Mutating a nanobody against a plant protease inhibitor

The nanobody covered a mixed surface on its target, a protease inhibitor from a rosid plant: exposed hydrophobic strand residues and an adjoining loop, beside a helix bearing acidic side chains. All structures and outcomes here were computed, and none was measured.

Target: MTRNQLGPSQLADPSQLAETLIETKSEGKRSLKVTNCKGKSSWPELIGVKGTVAEATIERENPLVDAIIVLEGTPVTRDFLCDRVRVWVNTDGIVTQIPHIG

Starting nanobody: QVQLQESGGGLVQAGGSLRLSCAASGRTDSLNAMGWFRQAPGKEREFVAAVLLILDITYYADSVKGRFTISRDNAKNTVFLQMNSLKPEDTAVYYCAGLTDHASPRKLEYYDYWGKGTQVTVSS

Here is the predicted structure of the unmutated complex.
């Protein structure tokens, strides 16, 4: 079971209102879904930082999210959660992808 | 299924030490983290410490940092909680827990498997 499961905007109940922010790049256009996720949502500055430092930074800068360290290549669910930031790390524990809410 | 068995609890005077053990059996390869939680009488179960098993990253509640250490044996089926400088406030039932999902290891609601608990009593 996944919490705050991403789906049509009508799947959010009153206590877990969430809409998906999806950045899609196609044919030179960007389209974004409006989202109810609150606070800072992306940390491009954390690429190359130790995952544990990134985790602490993310949770300090947005106390509404849990930062979750995940090793590169790990299969994960394709859902979207407003209270989750996956911090993708290599085997040295270094952040390899921009952390973002989702 | 995973089964978790705690041991090592007991009565100790304030300032003393205890070492808790948690043996995991069954499909232990499904675990992404193992953790310790505790529940004092009349209080909600709270996070104490956890280890993310793939990278051995450790997490501690602020109330125990510097006093408690979580570790694993080389076989990686047993997790330990070394508790030093114990205080009466540390008195609780301590539970070992196992997490299969890629979710925060500090949040009790994400843990799938729980041991029966072991009592730790710290006398003043």
């Amino acid at each position: 079971m996944t919490r705050n499961q991403l789906g049509p905007s009508q799947l959010a109940d009153p206590s877990q209102l969430a809409e998906t922010l999806i950045e899609t790049k196609s044919e030179g256009k960007r389209s974004l879904k409006v989202t109810n996720c609150k606070g800072k949502s992306s940390w491009p500055e954390l690429i190359g930082v130790k995952g544990t430092v990134a985790e602490a930074t993310i949770e300090r800068e947005n106390p509404l999210v849990d930062a979750i360290i995940v090793l590169e290549g790990t299969p994960v669910t394709r859902d979207f959660l407003c209270d989750r930031v996956r911090v993708w790390v290599n085997t040295d524990g270094i952040v390899t992808q921009i952390p973002h809410i989702g | 299924q995973v089964q978790l068995q705690e041991s090592g609890g007991g009565l100790v005077q304030a300032g003393g030490s205890l070492r808790l053990s948690c043996a995991a059996s069954g499909r232990t390869d499904s675990l992404n983290a193992m953790g310790w939680f505790r529940q004092a009488p009349g209080k909600e179960r709270e996070f104490v410490a956890a280890v993310l098993l793939i990278l051995d990253i450790t997490y501690y509640a602020d109330s125990v940092k510097g006093r408690f250490t979580i570790s694993r044996d080389n076989a990686k089926n047993t997790v330990f909680l070394q508790m030093n400088s114990l205080k009466p406030e540390d008195t609780a039932v301590y539970y070992c827990a196992g997490l299969t999902d890629h979710a925060s290891p500090r949040k009790l609601e994400y843990y799938d498997y729980w041991g029966k608990g072991t009592q730790v009593t710290v006398s003043s």

Numbering runs sequentially along each chain, without an antibody scheme, and mutations always refer to the binder. Initially, CDR2 residues L52 and I57 lay against target I69, while Y59 hydrogen-bonded to target E55. In CDR3, R106 and K107 formed salt bridges with target E59 and D66, respectively.

1. The first mutant combined L55I, Y59Q and R106K. L55 had grazed target I69, L71, V89 and T91, while Y59 and R106 had engaged the helix glutamates. With these installed, the binder was predicted to prove inferior to the start. K106 bridged target E55 and E59, and I55 rested on target L71, but Q59 lost the tyrosine's hydrogen bond and packing, a plausible cost.

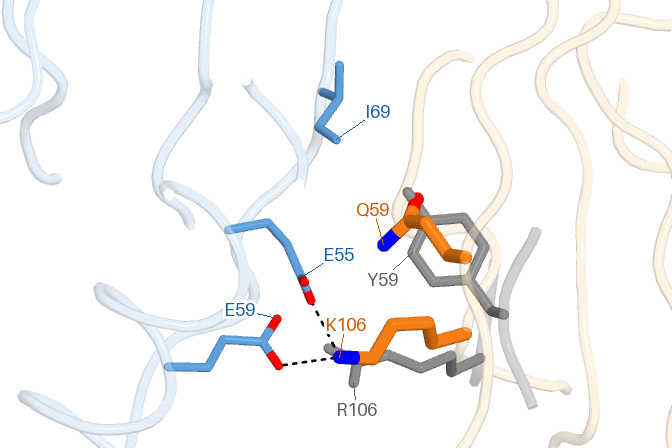
R106K and Y59Q near target E55, E59 and I69, with old side chains gray, new ones orange and target residues blue. Each close-up shows one of several predicted models, with close polar atoms joined by dashes; the text goes by what most predictions agree on, which may be fewer bonds.

2. H102P and A103D altered CDR3, where H102 had leaned on target T74 and A103 had brushed target I68. The modelled bond with the target was stronger, making this the best design so far. P102 reached target V70 as well as T74, while D103 still only brushed I68. Proline may have stiffened the loop while adding nonpolar contact, although this mutant could not separate the two mutations.

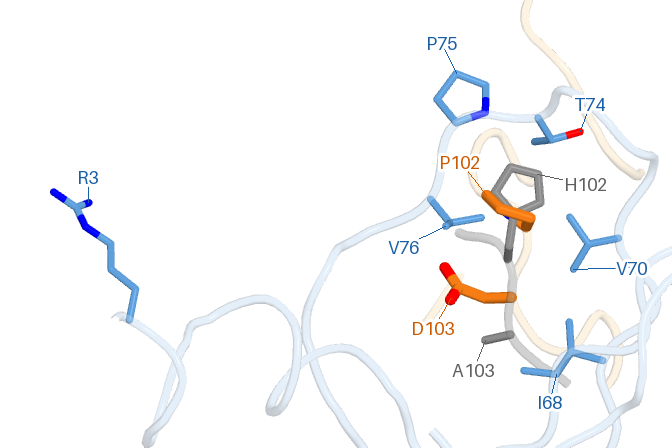
H102P and A103D beside target I68, V70, T74 and V76.

3. Next came I57F, D101L and D103A. I57 had sat against target T52 and I69, D103 had skimmed target I68, and D101 had no stable partner. The changes hurt predicted binding badly. The new residues kept the same partners, so the contacts offered little explanation; phenylalanine's bulk or the missing aspartates may have mattered.

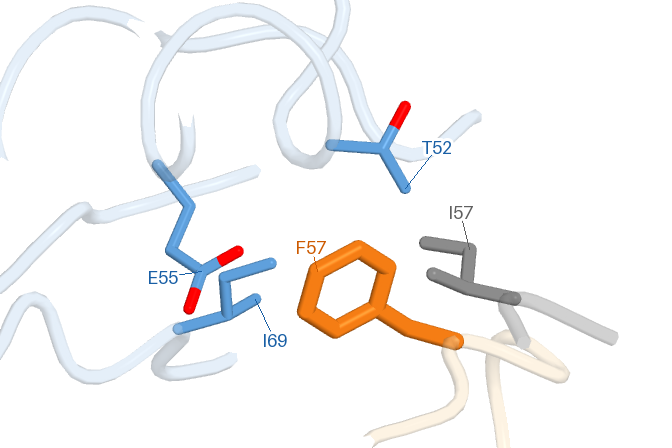
I57F beside target T52, E55 and I69.

4. P102R replaced the proline lying on target V70 and T74. Afterward, computed affinity was much lower. No reliable pose emerged; a long, charged side chain probably suited this largely nonpolar spot poorly.

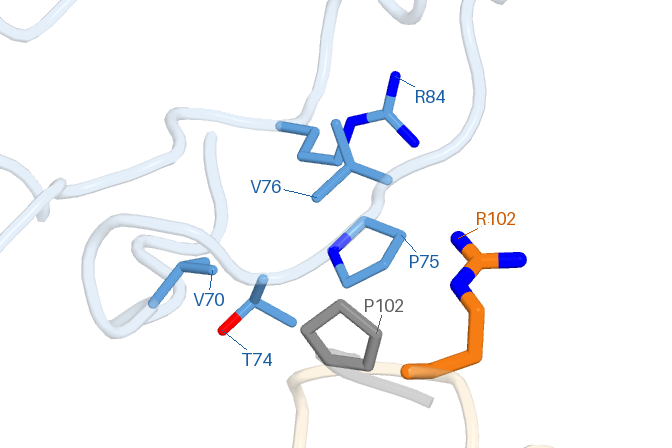
P102R near target V70, T74 and V76, with the mutant overlaid on the earlier design's pose.

5. P102H restored histidine at the same contact with target V70 and T74, keeping D103. With it installed, the binder was expected to prove far inferior to the best design so far. Its placement was uncertain, but the isolated reversal suggested that proline mattered, through shape or backbone restraint.

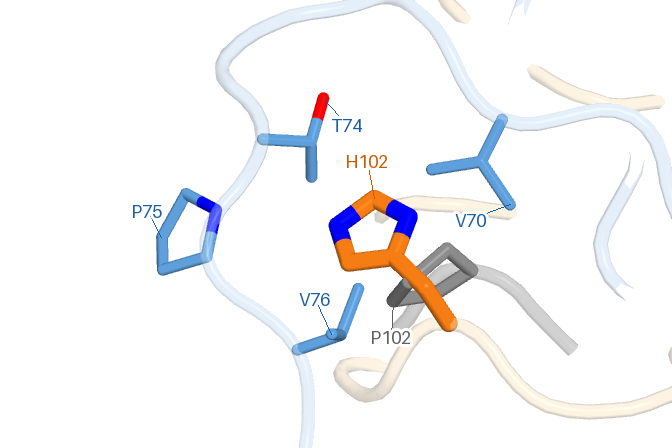
P102H beside target V70, T74, P75 and V76.

6. D103S replaced the aspartate that glanced off target I68. In this mutant, the predicted association was weaker. Serine touched I68 just as lightly, leaving the loss unexplained by contacts; aspartate may have helped shape CDR3.

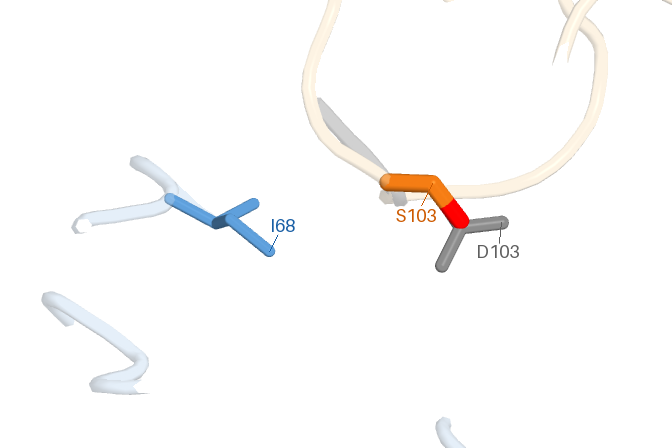
D103S beside target I68.

7. Y110K changed a CDR3 tyrosine whose hydrogen bond to target R3 had disappeared in the second mutant, leaving no lasting contact. The change helped predicted binding and gave a new best design so far. Lysine found no steady partner either, so any benefit was presumably indirect, perhaps attraction toward the acidic patch from a distance.

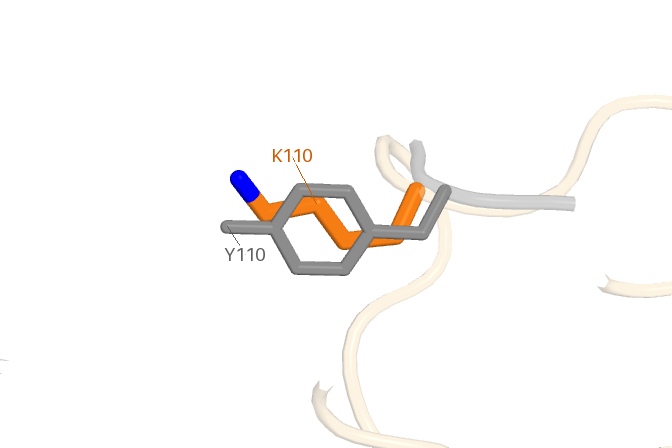
Y110K, with no target residue close enough to be drawn.

8. D101L, S104K and L108A came together in CDR3. S104 had lightly touched target I68, and the other two had no persistent contacts. Computed affinity was higher, and all three were carried forward. K104 formed salt bridges with target E55 and E59, lay against D66 and hydrogen-bonded to the A67 backbone, while binder R106 gave up both glutamates. L101 grazed target T77, A108 stayed clear, and binder L55 settled onto target L71. Lysine's fit among the acids was the likeliest benefit, though it was not tested alone.

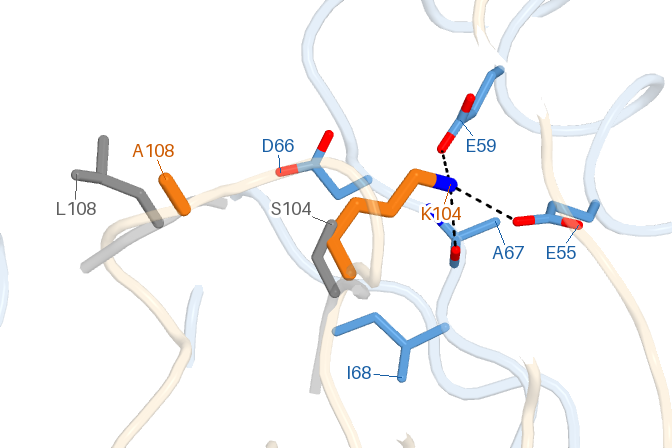
S104K and L108A, with target E55, E59, D66, A67 and I68.

9. This mutant carried I57G, Y59L and L101I. I57 had covered target T52 and I69, Y59 had hydrogen-bonded to target E55, and L101 had skimmed target T77. With these installed, the modelled binder was far inferior. It could not be placed with confidence. Glycine removed a packing side chain and leucine a hydroxyl, potentially undermining neighboring CDR2 contacts together.

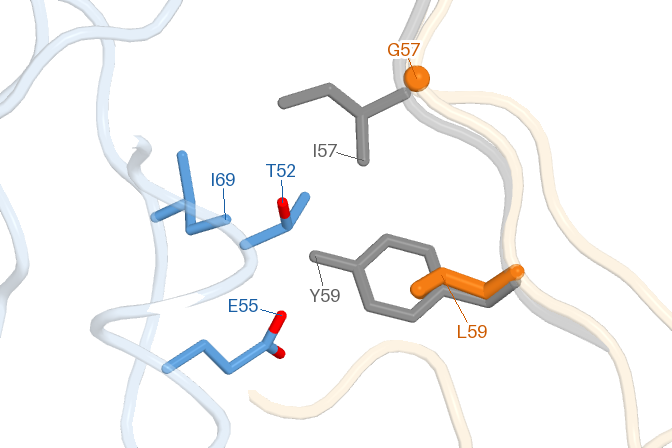
Y59L and I57G near target T52, E55 and I69, with the mutant overlaid on the earlier design's pose.

10. L52R, I57W and D103N changed both residues flanking target I69, plus the aspartate near target I68. The predicted bond was much weaker than in the best design so far. R52 still touched I69, N103 still grazed I68, and W57 spread onto target K50, G51 and G93. However, binder L55 left target L71 and V89, and Y59 lost its hydrogen bond. The larger side chains may have pried their neighbors away.

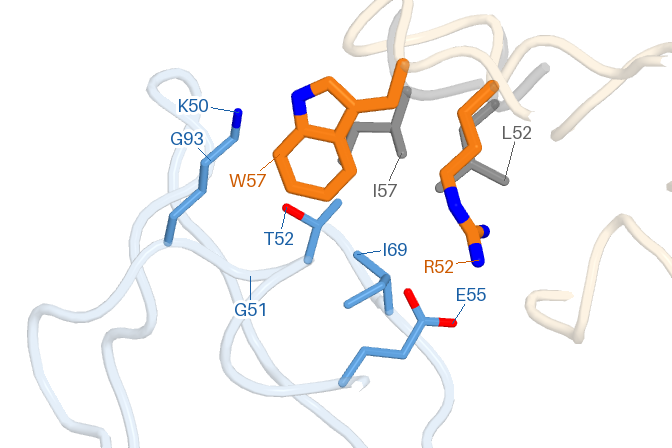
I57W and L52R among target K50, G51, T52, E55, I69 and G93.

11. I54Y, I57L and P102N followed. By now I54 rested on target L71, I57 on target T52 and I69, and P102 on target V70, T74 and V76. The changes severely hurt modelled binding. L57 kept its partners, but N102 retained only V70, Y54 merely brushed L71, and binder L55 lost L71. Thinner hydrophobic packing from both loops was a likely cause.

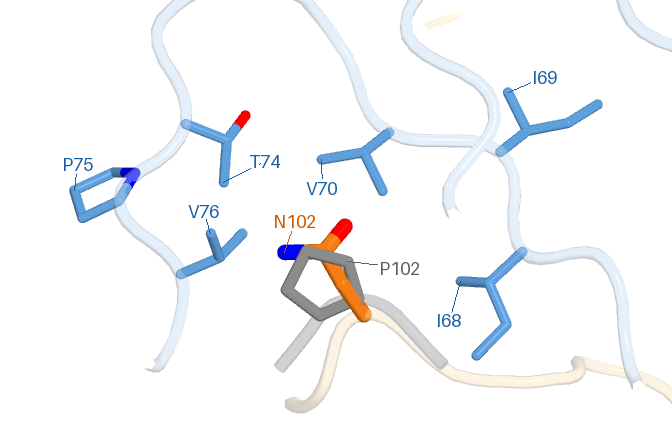
P102N beside target V70, T74, P75 and V76.

12. L52M, D103V and K104D replaced the leucine on target I69, the aspartate near target I68 and the lysine among the target's acids. Predicted affinity fell sharply. M52 and V103 kept their predecessors' contacts, but D104 lay against I68 with its charge close to target D66, suggesting repulsion. Binder R106 reclaimed both glutamates without rescuing the design, while L55 lost target V89 and P102 lost target V70.

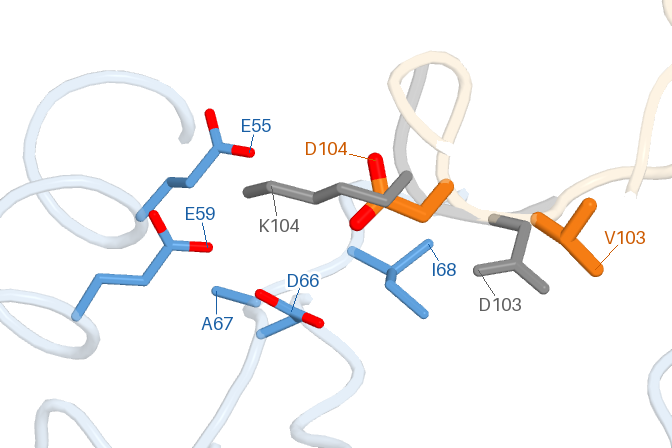
K104D and D103V near target E55, E59, D66, A67 and I68.

13. I54S shortened the CDR2 side chain resting on target L71. With serine installed, the binder was predicted to be roughly equivalent, and I54 was kept. S54 hardly reached L71, suggesting that this position's packing contributed little.

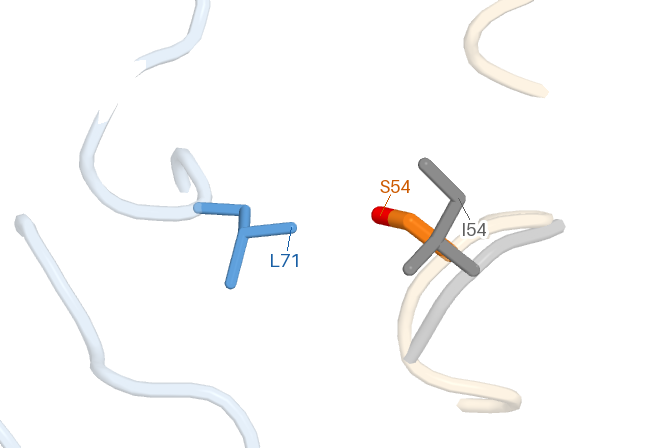
I54S beside target L71.

14. P102H and D103A restored the starting pair, replacing the proline on target V70, T74 and V76 and the aspartate near target I68. The computed association was far weaker. H102 held only T74, A103 still grazed I68, and binder L55 lost target L71 and V89. This agreed with the single mutants and hinted that CDR3 helped seat CDR2.

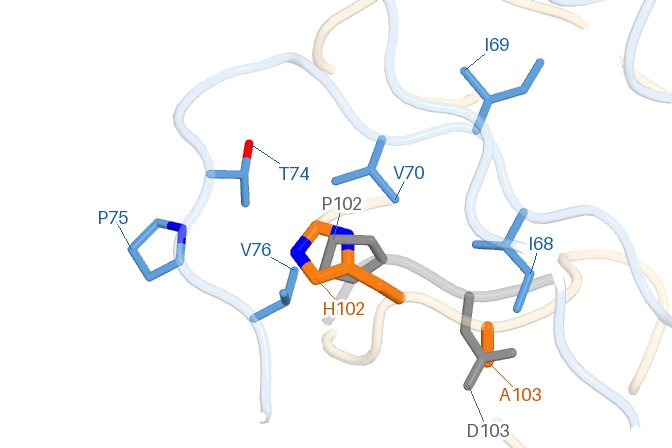
P102H and D103A beside target I68, V70, T74 and V76.

15. L55M and Y59K replaced the leucine spanning target L71, V89 and T91 and the tyrosine bonded to target E55. The changes hurt predicted binding. The pose shifted, taking M55 onto target G51, T52, I69 and G93. K59 bridged target E55, E59 and D66 and bonded to the A67 backbone, while binder K104 lost both glutamates. The lysines apparently competed for one site, and the exchange may not have repaid the contacts lost at target L71.

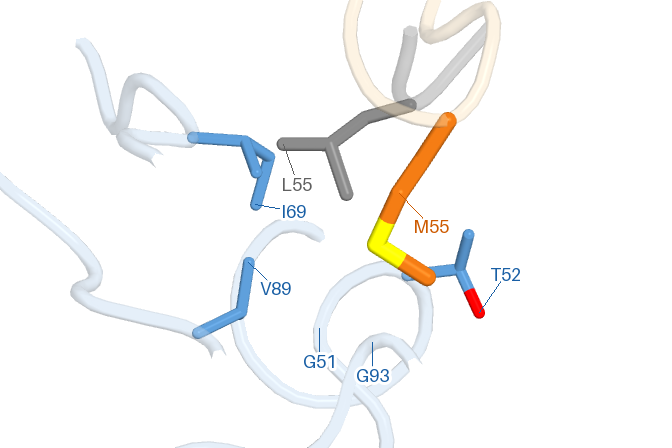
L55M near target G51, T52, I69, V89 and G93, with the previous binder overlaid on the new pose.

16. Y59V and D103G replaced the tyrosine on target E55 and the aspartate beside target I68. Afterward, expected affinity was much lower. No dependable pose was found. Valine could not supply the hydrogen bond, and glycine may have loosened CDR3, but their effects were inseparable.

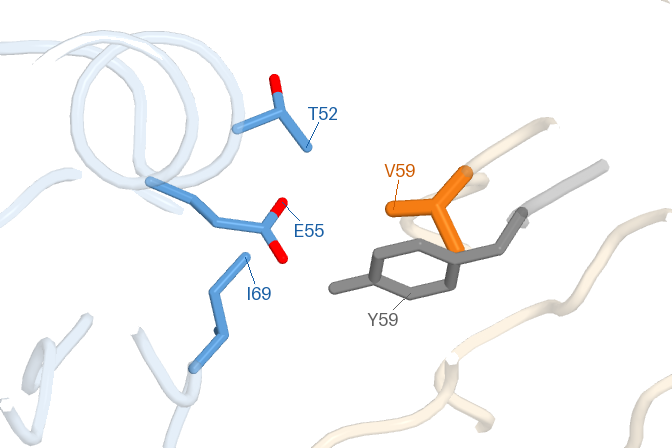
Y59V near target T52, E55 and I69.

The best design overall was the eighth mutant, carrying D101L, H102P, A103D, S104K, L108A and Y110K. It had a confidently modelled interface and was predicted to bind far better than the start.

Final nanobody: QVQLQESGGGLVQAGGSLRLSCAASGRTDSLNAMGWFRQAPGKEREFVAAVLLILDITYYADSVKGRFTISRDNAKNTVFLQMNSLKPEDTAVYYCAGLTLPDKPRKAEKYDYWGKGTQVTVSS

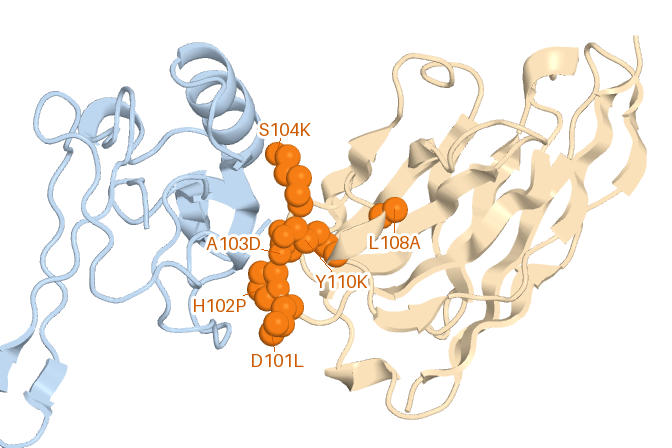
The final complex, with the target pale blue, the binder pale orange and side chains differing from the start as orange spheres.

For this target, the predictions favored medium-sized aliphatic side chains on the strands: binder L52 and I57 on target I69, and binder L55 across target L71, V89 and T91. They favored proline at binder position 102 against target V70, T74 and V76. The acidic patch suited binder K104 between target E55 and E59, with K107 on target D66 and Y59 hydrogen-bonded to E55. Binder D103 and K110 were preferred for reasons their contacts did not reveal, while position 54 tolerated serine.

The predictions argued against replacing P102 and, less cleanly because these mutations came in combinations, against an acid at binder position 104, aromatics or glycine at 57, and giving up Y59. Extra contacts or salt bridges tended not to pay when existing ones were lost in exchange.